# Design review: a nanobody against a bacterial DUF4160 domain-containing protein

Target, a bacterial DUF4160 domain-containing protein: MPTVLRVGPYRFYFYSEEGKEPPHVHVEAGEKKAKYWITPVELQKNEGFRSGERREIEQILHQNLTSILSKWNEYFKINTD

Starting nanobody (numbered sequentially, not by an antibody scheme): EVQLVESGGGLVQPGGSLRLSCAASGFTFKSYDNIGWVRRAPGKGEELVARVVEFTGWTSYADSVKGRFTISADISKNTAYLQMNSLRVEDTAVYYCAKLVRYSSGGEPLLAYWGQGTLVTVSS

Folding the sequences together gives this model.
Amino acid sequence: MPTVLRVGPYRFYFYSEEGKEPPHVHVEAGEKKAKYWITPVELQKNEGFRSGERREIEQILHQNLTSILSKWNEYFKINTD
Amino acid sequence: EVQLVESGGGLVQPGGSLRLSCAASGFTFKSYDNIGWVRRAPGKGEELVARVVEFTGWTSYADSVKGRFTISADISKNTAYLQMNSLRVEDTAVYYCAKLVRYSSGGEPLLAYWGQGTLVTVSS
């Protein structure tokens, strides 16, 4: 599971073996995990993050959207070859 | 005024092809937008036919059209396209261009469309 970005306590990473889902990212901090769609940015699943943390995560996603999407394309080209 | 203008529909025989266009007006598609085509056939509900994110090249198709239809977008022309090949009578519908505005809590895409659509009739 490649790390895409680390900001503060948050680790953002990709996890998809089939690549059929729309662009998305997973985030973890300690025991907390979440999954976000990124076109557009939208929470899909939350395990433990509070609303303040989710707002912070969403800000980070918006600020880094182009970079995350570029890395998505690179990752799935390799894994779908 | 925000608008999507669909064009390229018409009458075609089974096995034929058509290329639909969707031009955005009053706003600009972004390369990361999730753009799609929805169709509505007489007596049936809406069917999400295809979606694309131009920036990554990600696409998704309904099983009913997979292998026959190809969606694309040209952000520099503010336009999305649907190439429809090997058309069948069942493909007869009004086709609407749409943009994903959000996901439901279950992860289902919620799309908006602002055009009148373009009619595709597949008949002998």
């Amino acid at each position: 599971m490649p790390t895409v970005l680390r900001v503060g306590p948050y680790r953002f990473y990709f996890y998809s073996e089939e690549g059929k889902e729309p662009p998305h990212v997973h985030v973890e901090a300690g025991e907390k995990k979440a999954k976000y769609w990124i076109t557009p940015v939208e929470l899909q699943k939350n395990e433990g993050f509070r609303s303040g943390e989710r707002r912070e995560i969403e800000q980070i996603l918006h600020q880094n959207l182009t970079s995350i999407l570029s890395k998505w394309n690179e990752y799935f080209k390799i894994n779908t070859d | 005024e925000v608008q999507l203008v669909e064009s390229g529909g018409g009458l075609v025989q089974p096995g034929g092809s058509l290329r639909l266009s969707c031009a955005a007006s009053g706003f600009t598609f972004k390369s990361y937008d999730n753009i799609g085509w929805v169709r509505r056939a007489p007596g049936k509900g809406e069917e999400l036919v295809a979606r694309v994110v131009e920036f990554t090249g990600w696409t998704s198709y309904a099983d009913s059209v997979k292998g026959r239809f190809t969606i694309s977008a040209d952000i520099s022309k503010n336009t999305a396209y649907l190439q429809m090949n090997s058309l069948r009578v069942e493909d007869t519908a009004v086709y609407y261009c749409a943009k994903l505005v959000r996901y439901s809590s279950g992860g289902e895409p919620l799309l908006a469309y602002w055009g009148q659509g373009t009619l595709v009739t597949v008949s002998s």

All structures and all judgments of binding here were computed, and none was measured in an experiment.

## 1. Positions 53 and 103

With tyrosine in place of Val53 and aspartate in place of Tyr103, the nanobody ranked far lower than the starting design. Val53 in CDR2 had rested on target Thr39. Tyr103 in CDR3 had lain against target Pro22, Trp37 and Glu42 and hydrogen-bonded to the Thr39 backbone. The mutant could not be placed reliably, perhaps through crowding at 53, loss of the ring at 103, or both.

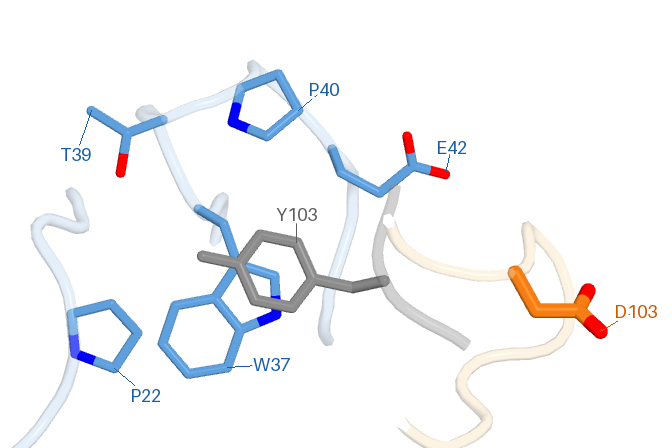
Aspartate (orange) in place of Tyr103 (gray), laid onto the earlier pose, with target Pro22, Trp37, Thr39 and Glu42 in blue. Dashes in these pictures mark polar contacts in a single prediction; the text follows the consensus of the predictions, so the two can differ.

## 2. Positions 34 and 100

Glutamine in place of Asn34, together with valine in place of Leu100, was expected to enhance affinity. Asn34 in CDR1 had only grazed target Pro22 and Thr39, whereas glutamine, one methylene longer, hydrogen-bonded to both the backbone and side chain of Thr39. In CDR3, valine gave up most of leucine's contact with target Pro40.

Elsewhere, binder Trp58 gained a hydrogen bond to the target's Gly19 backbone, and binder Tyr103 added packing against Thr39 and a backbone hydrogen bond to target Glu42. Glutamine's reach was a plausible cause, although neither swap was tested alone. This mutant became the current lead.

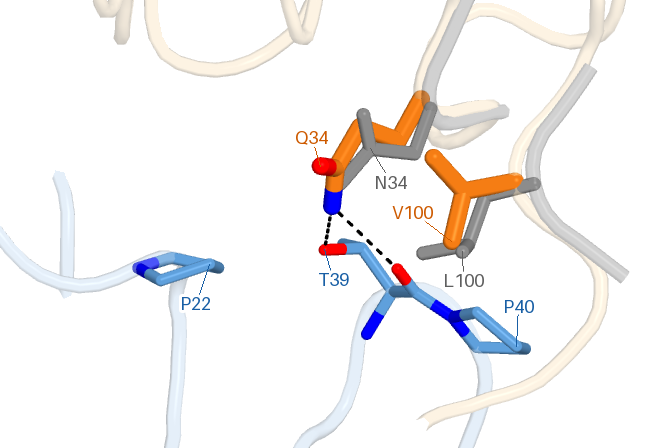
Glutamine in place of Asn34 and valine in place of Leu100, with target Pro22, Thr39 and Pro40.

## 3. Positions 58 and 102

Predicted affinity fell sharply with lysine in place of Trp58 and tyrosine in place of Arg102. Trp58 in CDR2 had covered the target loop from Lys20 to Pro23 and hydrogen-bonded to the backbone of Gly19, Lys20 and Glu21. Arg102 in CDR3 had formed a salt bridge with target Glu42. No credible complex emerged, possibly because lysine lacks a broad, flat face and tyrosine a positive charge.

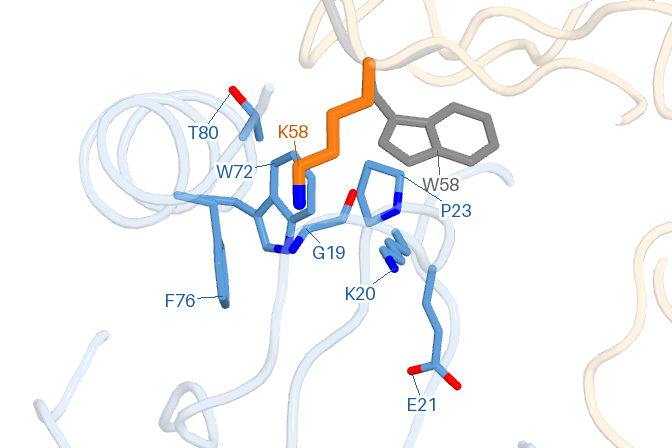
Lysine in place of Trp58, laid onto the earlier pose, with target Gly19, Lys20, Glu21 and Pro23.

## 4. Position 55

A mutant with leucine in place of Phe55 came out far behind the current lead in the prediction. The CDR2 ring had leaned on Leu69 and Ser70 of a target helix, and the leucine version had no dependable binding mode. In this background, the larger aromatic surface seemed to help seat the loop.

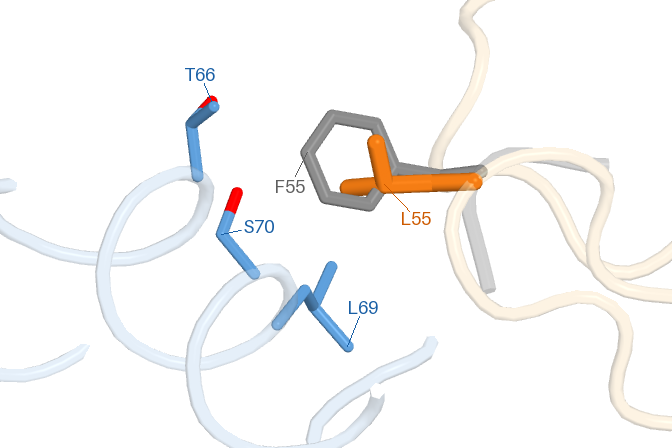
Leucine in place of Phe55, beside target Thr66, Leu69 and Ser70.

## 5. Positions 32 and 103

With serine in place of Tyr32 and aspartate in place of Tyr103, the nanobody was expected to be a much weaker binder. Tyr32 in CDR1 had covered target Leu65 and Leu69, while Tyr103 had engaged target Trp37, Thr39, Pro40 and Glu42. The mutant's placement was uncertain. Small polar side chains probably covered these largely nonpolar surfaces poorly.

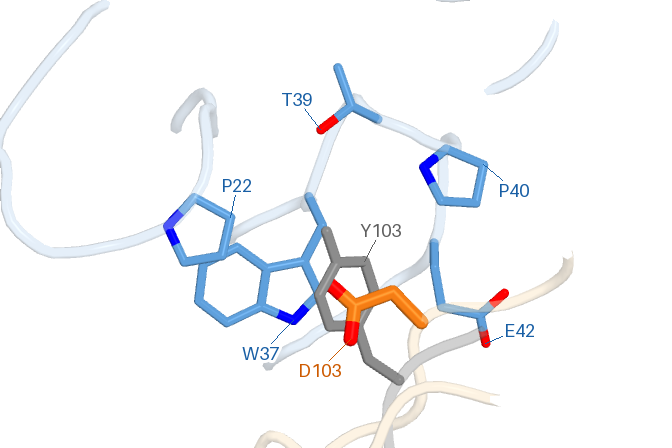
Aspartate in place of Tyr103, among target Pro22, Trp37, Thr39, Pro40 and Glu42.

## 6. Position 56

Predicted affinity rose with alanine in place of Thr56. Threonine in CDR2 had contacted Leu69 and Trp72 on the target helix. Alanine kept only the Trp72 contact, but the backbone of neighbouring binder Phe55 gained a hydrogen bond to target Asn73. The smaller side chain may have let the loop settle closer to the helix. This mutant became the current lead.

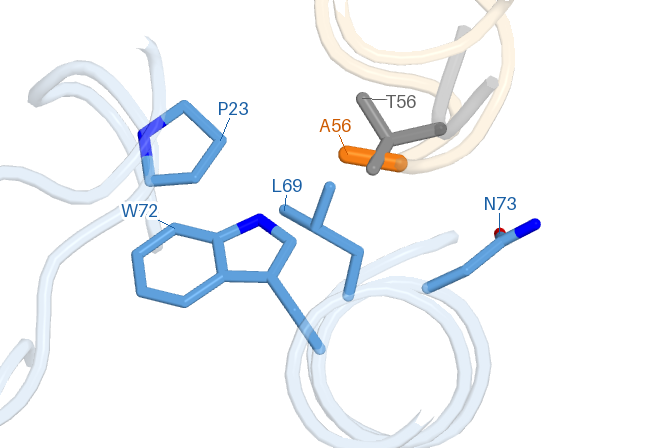
Alanine in place of Thr56, with target Pro23, Leu69, Trp72 and Asn73.

## 7. Position 103

Arginine in place of Tyr103 was expected to reduce affinity greatly. Tyrosine had nestled among target Pro22, Trp37, Thr39, Pro40 and Glu42, with hydrogen bonds to Thr39 and Glu42, and the arginine mutant yielded no trustworthy complex. Because this swap stood alone, it suggested that a long, flexible cation could not do the ring's job.

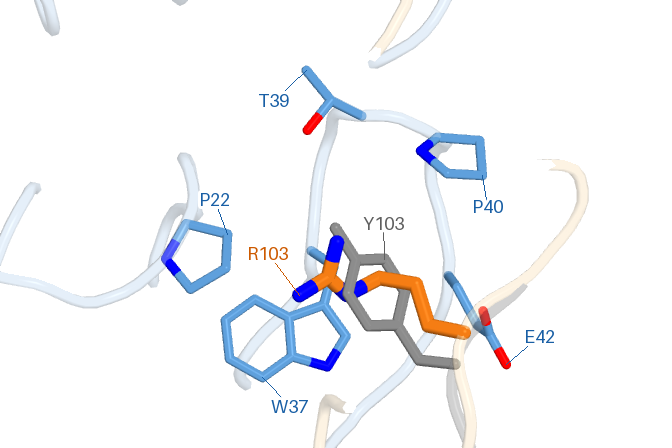
Arginine in place of Tyr103, among target Pro22, Trp37, Thr39, Pro40 and Glu42.

## 8. Positions 105 and 107

The CDR3 mutant with leucine in place of Ser105 and phenylalanine in place of Gly107 ranked far lower. The backbone hydrogen bond from 105 to target Gln44 disappeared. Phenylalanine pressed against Gln44, which glycine had only brushed, but binder Tyr103 lost its packing with target Thr39 and Pro40. The added bulk may have shifted the loop.

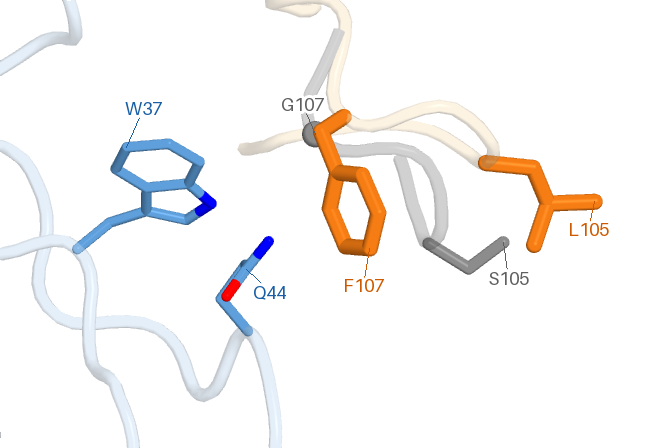
Leucine in place of Ser105 and phenylalanine in place of Gly107, near target Trp37 and Gln44.

## 9. Positions 105 and 106

Arginine in place of Ser105 and lysine in place of Gly106 left predicted affinity essentially unchanged. Residue 105 kept its hydrogen bond to target Gln44, consistent with that bond using the binder's backbone, and 106 still only skimmed Gln44. Binder Phe55 lost its bond to target Asn73 without an evident net cost. The current lead was retained.

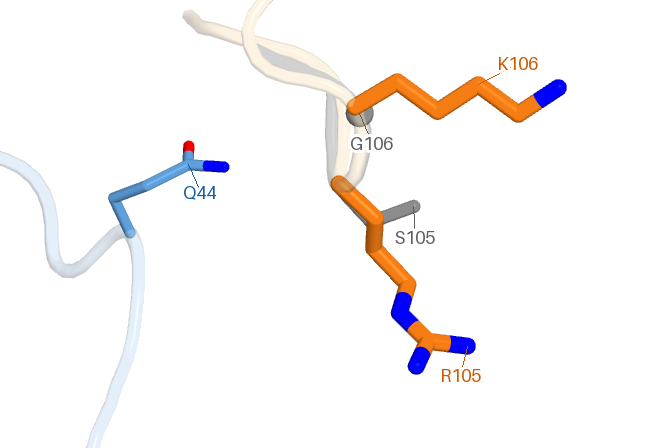
Arginine in place of Ser105 and lysine in place of Gly106, near target Gln44.

## 10. Positions 57 and 103

Threonine in place of both Gly57 and Tyr103 came out far behind in the prediction. Thr57 in CDR2 turned a marginal contact with target Asn73 into a hydrogen bond, and the backbone of binder Ser104 bonded to target Trp37. However, Thr103 retained only Trp37 among tyrosine's partners, and binder Phe55 lost its bond to Asn73. The new bonds apparently could not offset the losses.

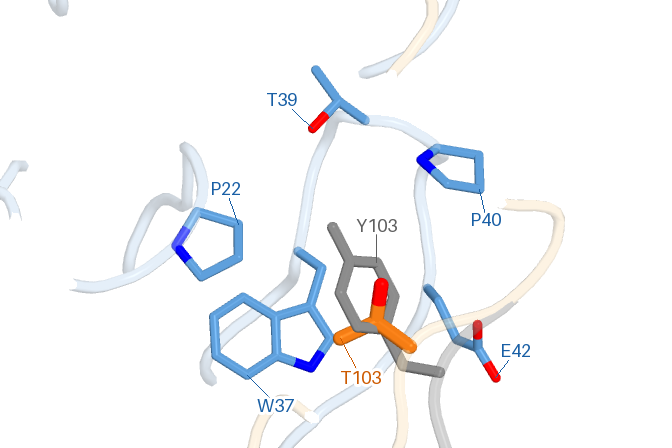
Threonine in place of Tyr103, with target Pro22, Trp37, Thr39, Pro40 and Glu42.

## 11. Positions 56 and 101

Predicted affinity fell steeply with leucine in place of Ala56 and isoleucine in place of Val101. Leucine reached target Pro23, Leu69 and Asn73 as well as Trp72, while residue 101 in CDR3 stayed at the fringe of target Pro40. Binder Trp58 lost its bond to target Gly19, and binder Tyr103 its packing with target Thr39. Extra contact at 56 may have come at the expense of the overall fit.

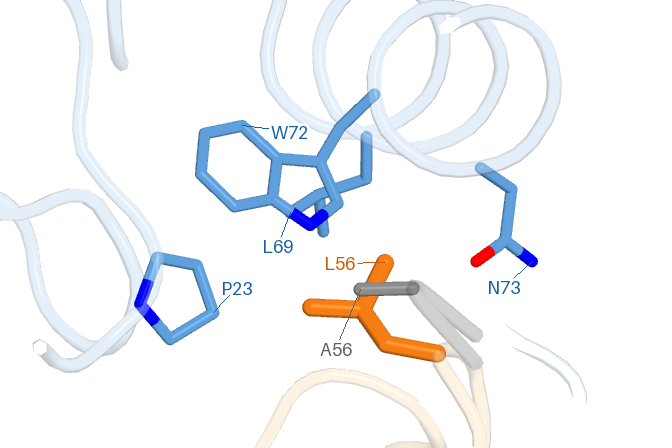
Leucine in place of Ala56, with target Pro23, Leu69, Trp72 and Asn73.

## 12. Positions 57 and 103

Asparagine in place of Gly57 and isoleucine in place of Tyr103 were expected to give a much weaker binder. Residue 57 remained peripheral. Isoleucine kept contact with target Trp37 and Pro40, but tyrosine's hydrogen bonds were gone, as was the one from binder Phe55 to target Asn73. New contacts from binder Ser104 and Ser105 to target Trp37 and Gln44, respectively, seemed insufficient compensation.

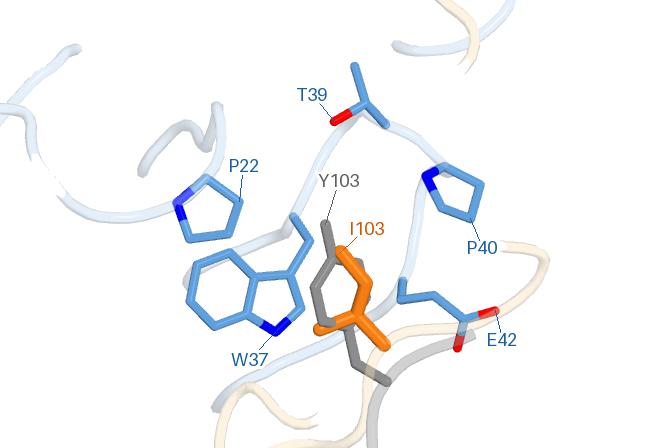
Isoleucine in place of Tyr103, with target Pro22, Trp37, Thr39, Pro40 and Glu42.

## 13. Positions 56 and 105

With phenylalanine in place of Ala56 and leucine in place of Ser105, the mutant ranked far lower. Alanine had sat against target Trp72, and the serine's backbone had bonded to target Gln44. No reliable arrangement was found. Crowding at 56 was plausible, but Leu105 had also appeared in mutant 8, so either swap could have been responsible.

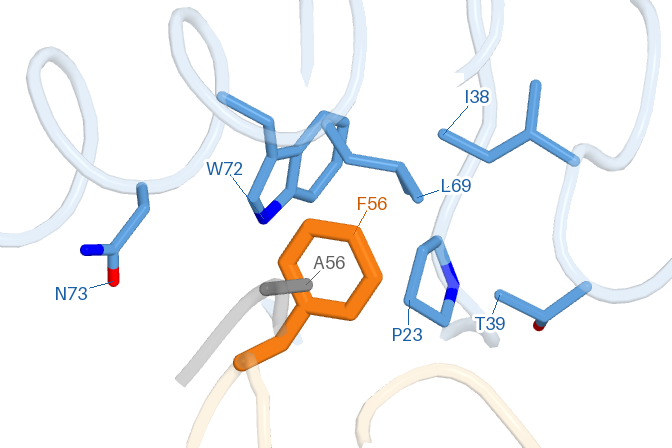
Phenylalanine in place of Ala56, with target Pro23, Thr39, Leu69, Trp72 and Asn73.

## 14. Positions 51 and 59

Glycine in place of Arg51 and serine in place of Thr59, both in CDR2, were expected to reduce affinity. Residue 51 lost a faint contact with target Pro22, and 59 brushed target Asn79 instead of Thr80 and Asp81. Binder Ala56 gained contact with target Leu69 and binder Tyr103 a hydrogen bond to target Thr39, while binder Phe55 lost its bond to target Asn73. These mixed changes did not clearly explain the decline.

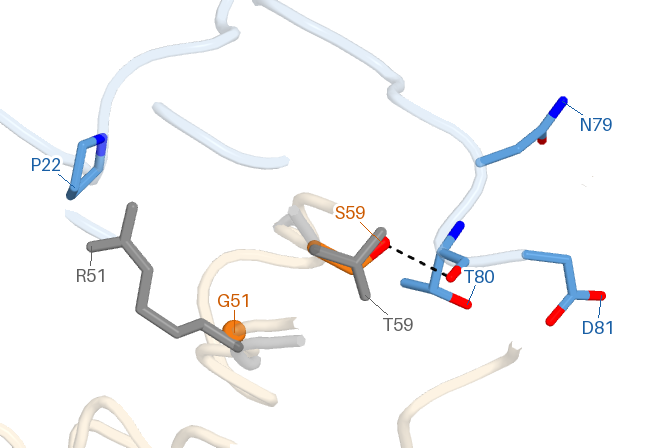
Glycine in place of Arg51 and serine in place of Thr59, with target Pro22, Asn79, Thr80 and Asp81.

## 15. Positions 101 and 103

The mutant carrying phenylalanine in place of Val101 and lysine in place of Tyr103 came out far behind in the prediction. Valine had hardly reached target Pro40, whereas tyrosine had spanned target Pro22 and the Trp37 to Glu42 stretch. The complex was too uncertain to interpret, though losing the tyrosine seemed the likelier cause.

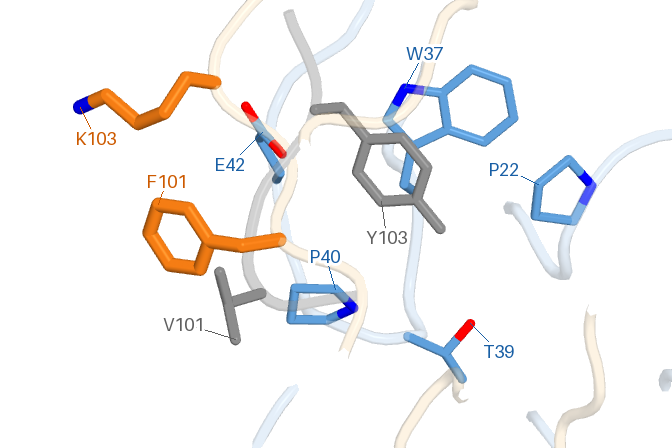
Phenylalanine in place of Val101 and lysine in place of Tyr103, with target Trp37, Thr39, Pro40 and Glu42.

## 16. Positions 33 and 55

Predicted affinity rose sharply with tyrosine in place of Asp33 and leucine in place of Phe55. Neither residue at 33, in CDR1, made lasting contact with the target. Leucine kept the packing against target Thr66 and Leu69 and the backbone bond to Asn73, but no longer covered Ser70.

The contacts did not explain the gain, and the same leucine had ranked far lower in mutant 4. Its effect may have depended on Ala56, acquired since, or on Tyr33, which removed a negative charge and might have steadied the loops. Both swaps were carried into the current lead.

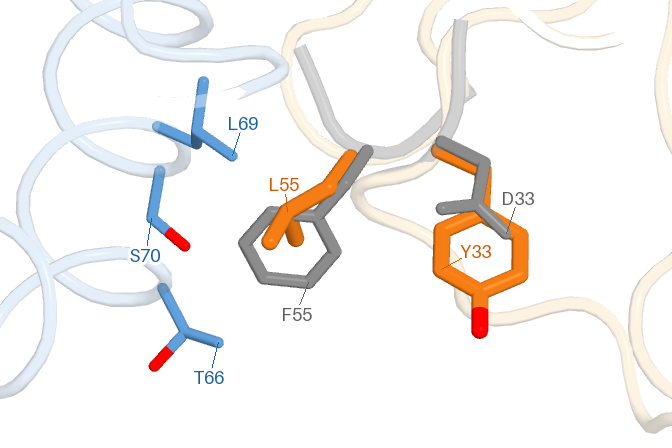
Tyrosine in place of Asp33 and leucine in place of Phe55, with target Thr66, Leu69 and Ser70.

## 17. Position 53

Leucine in place of Val53 was expected to reduce affinity greatly. Valine had fitted against target Pro23 and Thr39, and the mutant could not be positioned with confidence. Since both side chains are hydrophobic, the result pointed to a tight limit on size or shape.

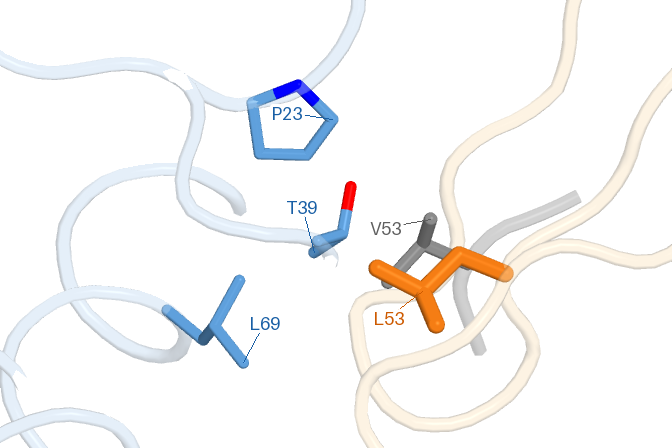
Leucine in place of Val53, with target Pro23, Thr39 and Leu69.

## 18. Positions 51 and 106

A mutant with tyrosine in place of Arg51 and glutamate in place of Gly106 ranked far lower. Arg51 had only grazed target Pro22 and Gly106 had no persistent partner, so direct contacts did not explain why no convincing complex emerged. Altered loop structure or the more negative charge might have contributed.

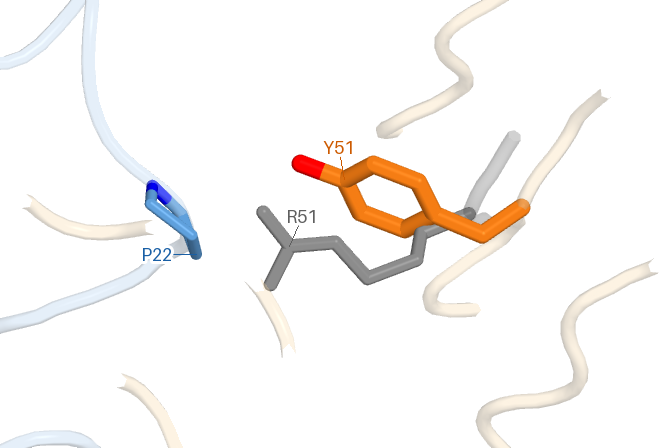
Tyrosine in place of Arg51, near target Pro22.

## 19. Positions 53 and 103

With glutamine in place of Val53 and arginine in place of Tyr103, predicted affinity fell far below that of the current lead. Valine had met target Pro23 and Thr39, and tyrosine had covered the adjoining surface around target Trp37 and Pro40. The mutant had no reliable placement, and its long polar side chains probably suited these sites poorly.

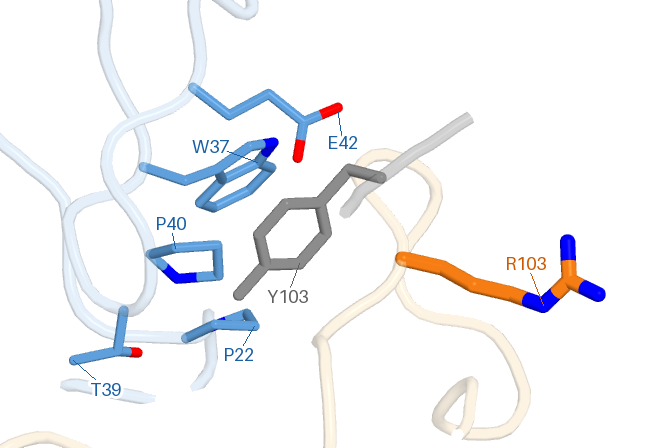
Arginine in place of Tyr103, with target Pro22, Trp37, Thr39, Pro40 and Glu42.

## The final design and what the target wants

Mutant 16 was the best overall, ranking far higher than the start with a confidently predicted interface. It carried Tyr33, Gln34, Leu55, Ala56 and Val100.

Final sequence: EVQLVESGGGLVQPGGSLRLSCAASGFTFKSYYQIGWVRRAPGKGEELVARVVELAGWTSYADSVKGRFTISADISKNTAYLQMNSLRVEDTAVYYCAKVVRYSSGGEPLLAYWGQGTLVTVSS

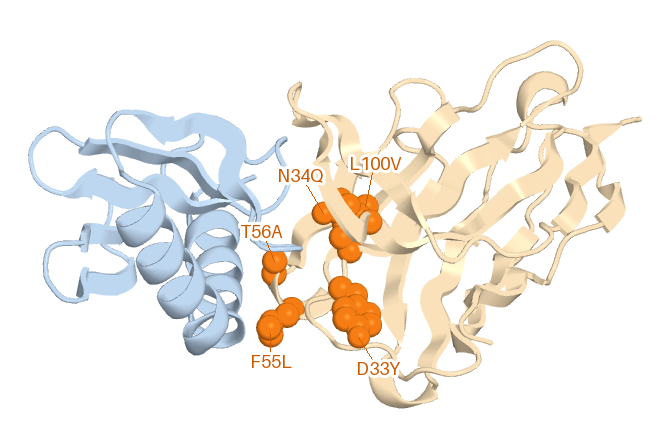
The final complex, with the target pale blue, the binder pale orange and side chains that differ from the start as orange spheres.

The predictions favored tyrosine at binder position 103, combining broad packing with hydrogen bonds to target Thr39 and Glu42. Every mutant lacking it ranked far lower. The best design also used Trp58 against the target's Gly19 to Pro23 loop, Gln34 to hydrogen-bond with target Thr39, Arg102 to pair with target Glu42, and Tyr32 against target Leu65, although none of these was varied alone.

In CDR2, the predictions preferred compact hydrophobic residues: valine at 53 against target Pro23 and Thr39, and alanine at 56 against target Pro23 and Trp72. Position 55 presented a larger hydrophobic side chain to the target helix, with leucine favored only alongside Tyr33 and Ala56.

The predictions argued against enlarging binder residues 53 or 56 and, on the evidence of paired swaps, against replacing Arg51 or adding hydrophobic bulk at 105 and 107. Positive charges at 105 and 106 were tolerated without benefit. Extra contacts did not raise predicted affinity in any mutant that also lost packing at position 103.